User: How does a small helical binder grip a loop of greasy side chains flanked by lysines? The target is a chalcone isomerase domain-containing protein from a Flavobacteriales bacterium.

Target sequence: MKNALLIISLFFAVLTSNAQKKIAGIEIPTKVNFNETNLELNGAGVRTKYMMDMYVGGLYLTAKNNNGILVMNEDKTMAIKLQIVSSLITTKKMVDAVDEGFKKSTKGKQAELKTEIDKFKAVFSPEIKENDIYDFVYIPEKGTVIYKNSKPVTTIKGLEFKKALFGIWLCSEPADSGLKAAMLGK

Starting 70-residue minibinder: NKEELRREMLEELREFKAEVRRSGLEGSGRAQAIYDFYMSMAENVDDYDDDELAEALEILREKIRRLRRQ

Modelled complex:
Amino acid sequence: MKNALLIISLFFAVLTSNAQKKIAGIEIPTKVNFNETNLELNGAGVRTKYMMDMYVGGLYLTAKNNNGILVMNEDKTMAIKLQIVSSLITTKKMVDAVDEGFKKSTKGKQAELKTEIDKFKAVFSPEIKENDIYDFVYIPEKGTVIYKNSKPVTTIKGLEFKKALFGIWLCSEPADSGLKAAMLGK
Amino acid sequence: NKEELRREMLEELREFKAEVRRSGLEGSGRAQAIYDFYMSMAENVDDYDDDELAEALEILREKIRRLRRQ
Repeated sequence: MKNALLIISLFFAVLTSNAQKKIAGIEIPTKVNFNETNLELNGAGVRTKYMMDMYVGGLYLTAKNNNGILVMNEDKTMAIKLQIVSSLITTKKMVDAVDEGFKKSTKGKQAELKTEIDKFKAVFSPEIKENDIYDFVYIPEKGTVIYKNSKPVTTIKGLEFKKALFGIWLCSEPADSGLKAAMLGK
Repeated sequence: NKEELRREMLEELREFKAEVRRSGLEGSGRAQAIYDFYMSMAENVDDYDDDELAEALEILREKIRRLRRQ
């Protein structure tokens, strides 16, 4: 009985880890596991600038949801995966975009989260490379764990920071409206 | 500076079109959409500031480099 349950669990994990979706020449998993929570790809798309793909973004949720405002505000485990697909993204360009994103997602109240935002921005230093993978993983009561290339870099506490961070992609003035629509399965 | 950036963009567009042909992508709707986007920008340089034009030119050059690597 115990061995049969283990085999079923391993078989399921192998199947979920092999399922992929191809976007902009890269493969992104359709299922992920963080902190023993299974998340499913809700949708994925591309941030573009001047007809060039800059990064692929995927939204991972415990259940499908197409309402960005609800998703960004809920106190539930969720993740966004970003894979850099351009050699032209620099730390400065990303930090500037993130600053503008927080201004939009907080409706100009980003100063209330300055410590958290500075900690988040530091994960992009000293450089960003093509094919770098960032995972932003919110876990209730723990905070947002930032992974770079599958290694944890930092954890930033607070539901208000979580709302602001995920709001960059999901709020009413998102960083990229096409990417928001794709993340929401639209 | 805009006129110089415009000339550079038009020059790179000629190279882009040549690389699209070398890559067998002349019939590609994607390649045509890229060409039309940058041609429109070059034809309307007064709608952009110099930093925007310079960044767009950098991106077009990278697209050409990617085609050459194929």

Reply: It has to cover nonpolar surface while accommodating nearby charges and backbone groups. All structures and binding outcomes here are computed, not measured.

Initially, the binder's second helix lays I34, F37, Y38 and M41 against target Y50 and M51. Its third helix sets I59 and E62 against target M52 and L88, while E55 and E58 form salt bridges with target K49 and K93, respectively.

User: What do the binder mutations F37H, Y38R and E55D do?

Reply: They are expected to hurt greatly, so the start remains the incumbent, the best design so far. No reliable pose emerges. Plausibly, more polar replacements for F37 and Y38 cover target Y50 poorly, though shortening E55 may also matter.

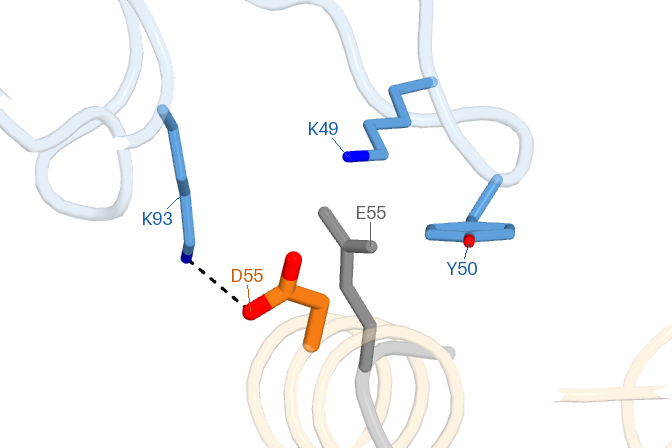
E55D beside target K49, Y50 and K93, with the old side chain gray, the new orange and target residues blue. Only one of the repeated predictions is pictured each time, with dashes for its possible hydrogen bonds; only those that persist from model to model count as bonds in the text.

User: What about F37L, E52Q and R66K?

Reply: This variant is expected to help and becomes the incumbent. Leucine keeps the ring's contacts with target Y50 and M51, Q52 stays peripheral, and K66 gives up arginine's hydrogen bond to the target V85 backbone. Binder R30 and A33 now press against target M51, and I59 reaches target K49, suggesting a closer fit.

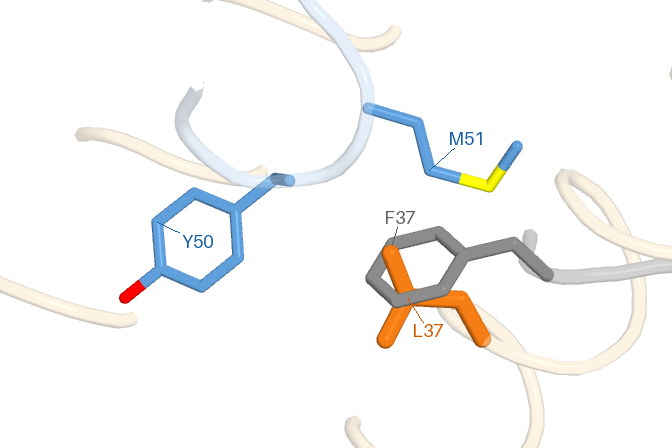
F37L with target Y50 and M51.

User: Building on that, I34V, E55M and A56V?

Reply: These are expected to hurt and are dropped. Both valines keep their positions' partners, but methionine cannot form the salt bridge to target K49. Despite a new hydrogen bond from binder Q52 to target Y50, packing thins around target K49 and M51.

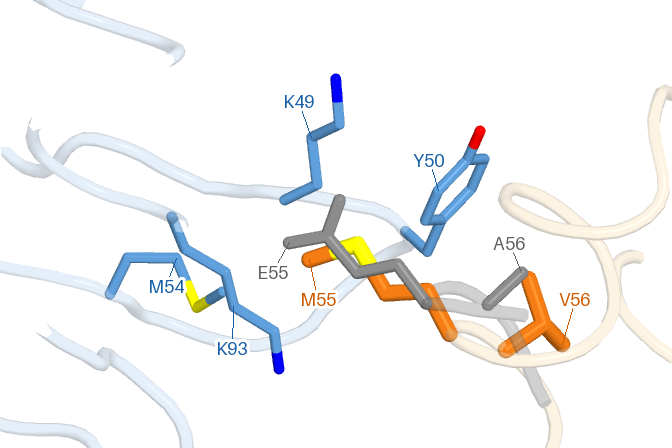
E55M and A56V with target K49 and Y50.

User: And Y38E, Q52L and E55D?

Reply: They are expected to hurt badly, and the binder's placement becomes uncertain. Binder Y38 had both rested on target Y50 and hydrogen-bonded to its backbone, a double role that glutamate probably cannot fill.

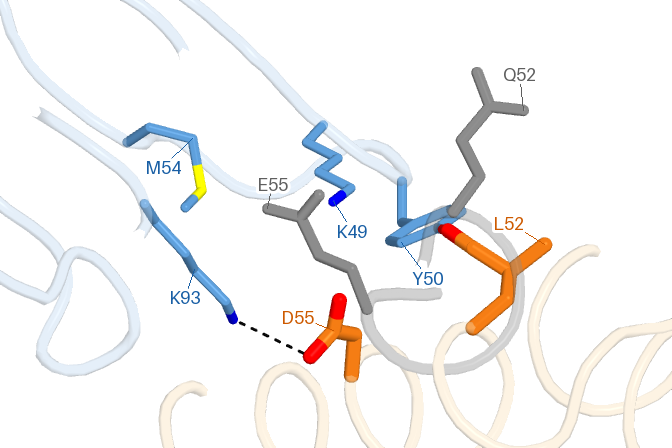
E55D and Q52L near target K49 and Y50.

User: How do L37A, I59V and K63Q fare?

Reply: The set is expected to hurt. A37 loses target Y50 and only grazes M51, while V59 loses target K49. Q63 keeps the hydrogen bond to target M51's backbone but stops packing against that residue. Smaller side chains seem to leave the loop less covered.

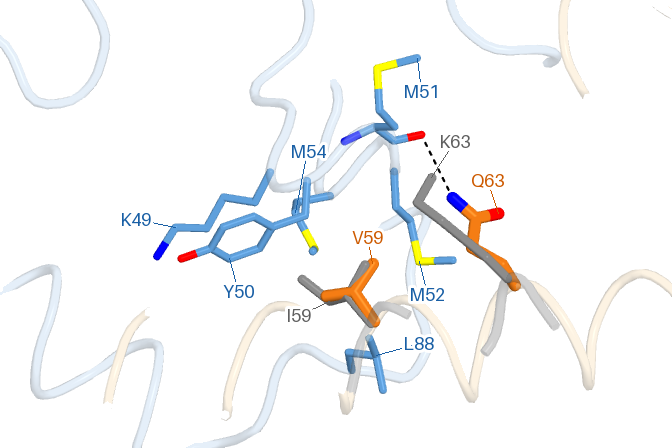
I59V and K63Q with target K49, Y50, M51 and M52.

User: What happens with S23A, E62A and K63F?

Reply: This combination is expected to help greatly and is the new incumbent. A62 still touches target M52 and L88, without placing a charge against them. F63 gives up lysine's backbone hydrogen bond but lies against target M51 and M52, and methionines generally pair well with aromatic rings. Binder I59 gains target M54, and K66 settles against target M52. A23 makes no lasting contact, so a better nonpolar match at 62 and 63 is the likely cause, though neither mutation is isolated.

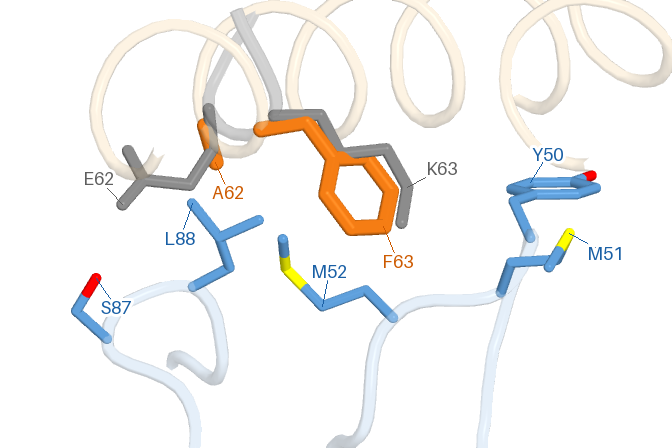
K63F and E62A with target M51, M52 and L88.

User: From there, E58R, A62G and F63H?

Reply: They are expected to hurt severely, leaving no dependable pose. Arginine puts a positive charge where E58 paired with target K93, glycine may loosen the helix, and histidine is more polar than phenylalanine.

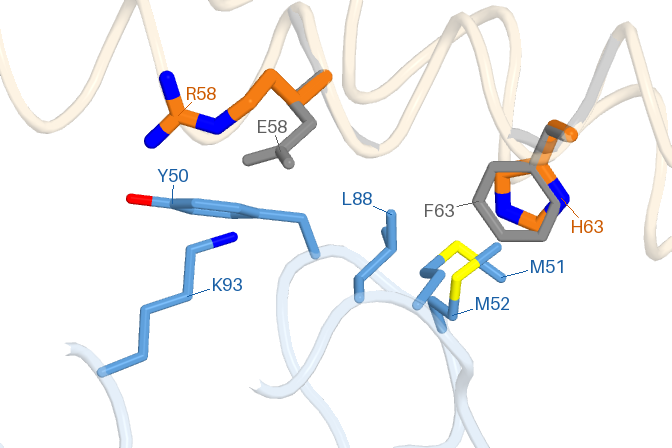
F63H and E58R overlaid on the incumbent's pose, with target M51, M52, L88 and K93.

User: What of I59V, F63M and K66E?

Reply: This variant is expected to hurt greatly. The pose shifts, V59 lacks isoleucine's contacts with target K49 and M54, and E66 leaves target M52. M63 still meets target M51 and M52, but binder Y38 stops packing against target Y50.

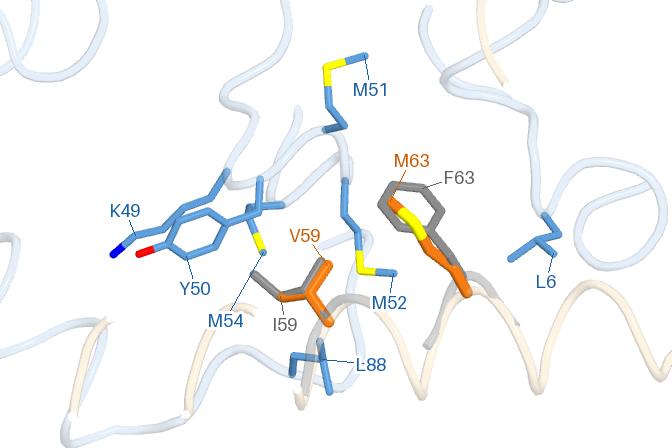
I59V and F63M in the variant's pose, with target K49, M51, M52 and M54.

User: And E58W, I59E and A62W?

Reply: These are expected to hurt heavily. The binder moves to another patch, where both tryptophans touch target A181 and E59 pairs with target K186. A charge at the formerly nonpolar position 59, with added bulk nearby, probably makes the original site unsuitable.

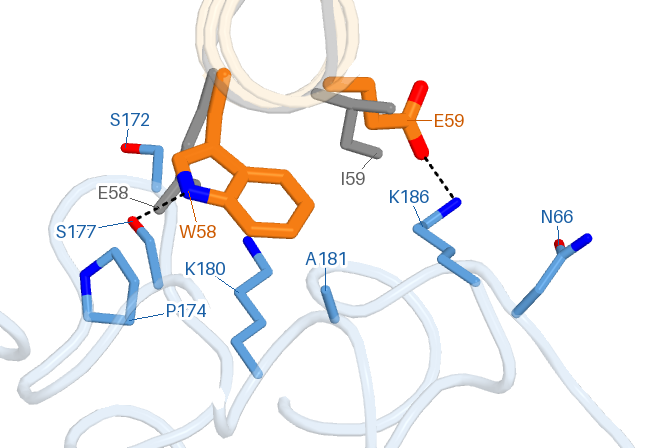
E58W and I59E in the variant's pose, with target S177, A181 and K186.

User: How about Y38F, A56S and K66L?

Reply: They are expected to hurt sharply, and no trustworthy pose shows why. Phenylalanine lacks the hydroxyl that likely bonded to target Y50's backbone, while serine adds polarity beside that target residue.

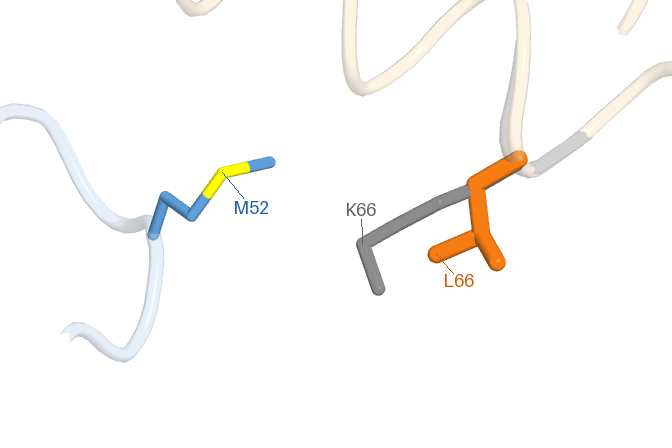
K66L overlaid on the incumbent's pose, with target M52.

User: What do M41F, Q52I and I59V give?

Reply: A variant expected to hurt. F41 keeps methionine's contact with target Y50, and I52 remains marginal. V59 again misses target K49 and M54, and K66 loses target M52, suggesting looser packing along the third helix.

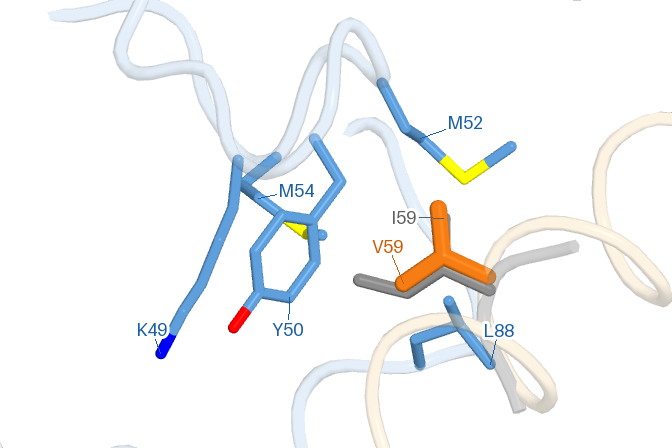
I59V with target K49, Y50, M52, M54 and L88.

User: And A56G, A62I and F63Y?

Reply: Together they are expected to hurt greatly. Glycine nearly loses target Y50, while I62 keeps alanine's partners. Y63 hydrogen-bonds to the backbone of target M51 and M52 but no longer packs against M51. Binder I59 and K66 also lose contacts, which the new bonds apparently cannot offset.

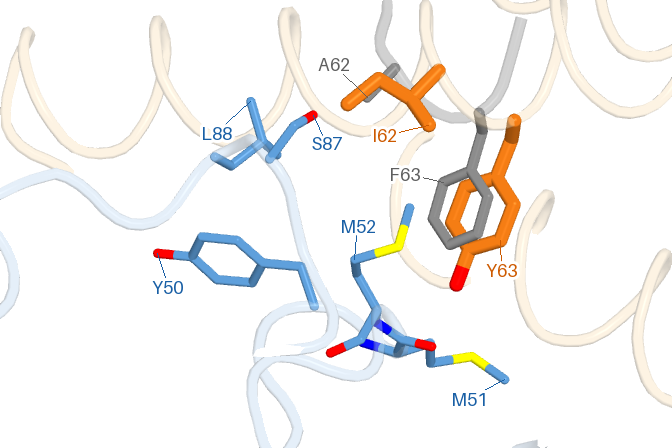
F63Y and A62I with target M51, M52 and L88.

User: What about Q52L, F63M and R65L?

Reply: These are expected to hurt badly. The contacts do not explain it: binder L52 gains target Y50, M63 keeps the ring's partners, and L65 loses only a glancing touch on target L88.

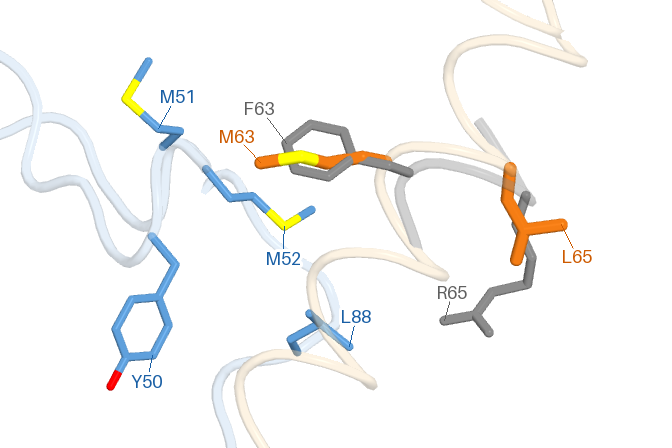
F63M and R65L with target M51, M52 and L88.

User: And Q52L with A62V and R65S?

Reply: That too is expected to hurt greatly, with little change in contacts. V62 still meets target M52 and L88. Its branched side chain may suit the helix or the available space less well than alanine.

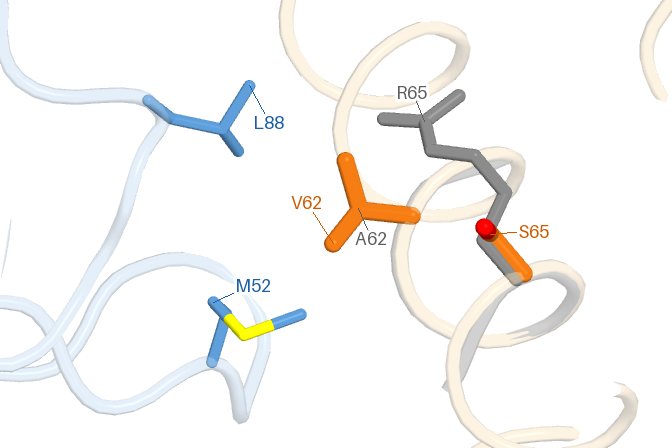
A62V and R65S in the variant's pose, with target M52 and L88.

User: How do E26D, A42V and F63K compare?

Reply: They are expected to hurt severely. Binder positions 26 and 42 lie off the interface, which points toward 63. Lysine restores the backbone hydrogen bond to target M51 but loses the packing there, while I59 loses target M54 and K66 loses target M52.

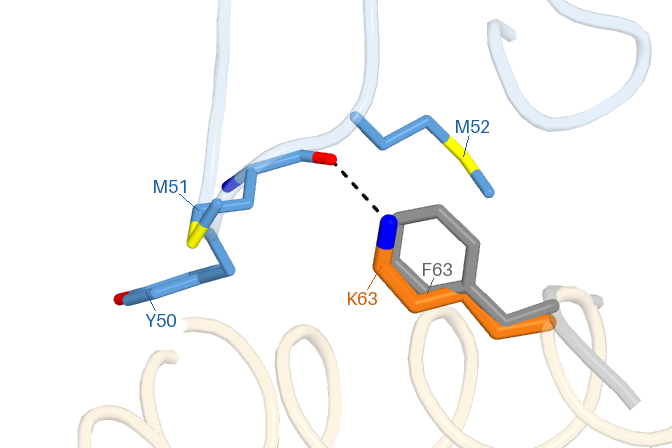
F63K with target Y50, M51 and M52.

User: What follows from L37I, A56G and A62V?

Reply: The set is expected to hurt heavily. I37 and V62 keep their positions' partners, but G56 hardly reaches target Y50, and packing thins at target K49 and M52. All these replacements also tend to favor helices less.

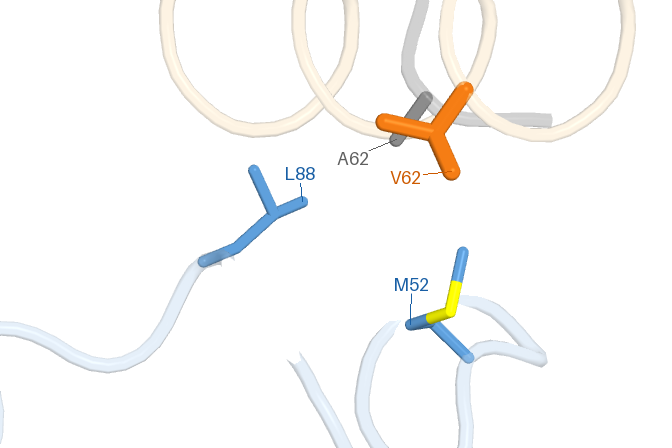
A62V with target M52 and L88.

User: And R30Q, E55D and A62I?

Reply: They are expected to hurt greatly. Q30 loses the hydrogen bond to target M51's backbone, although D55 bridges both target K49 and K93. I62 still touches target M52 and L88, but the pose shifts, perhaps to accommodate its bulk.

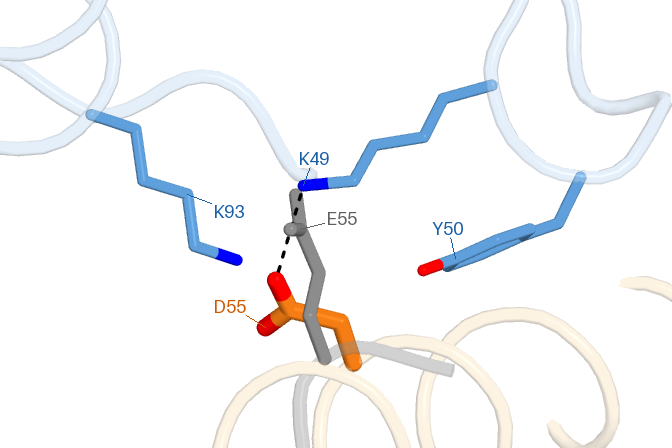
E55D with target K49, Y50 and K93.

User: Which design comes out best overall?

Reply: The incumbent carrying S23A, F37L, E52Q, E62A, K63F and R66K, which together are expected to help greatly relative to the start: NKEELRREMLEELREFKAEVRRAGLEGSGRAQAIYDLYMSMAENVDDYDDDQLAEALEILRAFIRKLRRQ

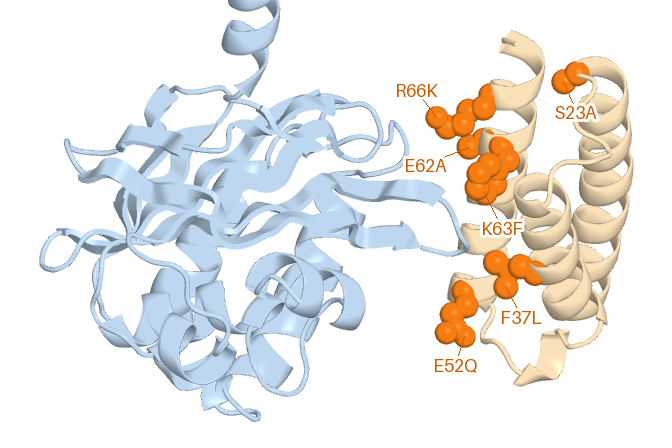
The final complex, with the target pale blue, the binder pale orange and side chains differing from the start as orange spheres.

User: So what does this target want from a binder?

Reply: The predictions favor close nonpolar cover for target Y50, M51, M52 and L88. On the binder, that means phenylalanine at 63, isoleucine at 59, small alanines at 56 and 62, and I34, L37 and M41 along the second helix. Around that core, they favor R30 and Y38 for backbone hydrogen bonds, and glutamates at 55 and 58 facing the target's lysines.

They disfavor shortening or charging 59, enlarging 62, replacing F63 or Y38, and putting glycine in the contact helix. Extra polar bonds do not appear to repay lost packing. Because the mutations come in groups, each preference remains an inference.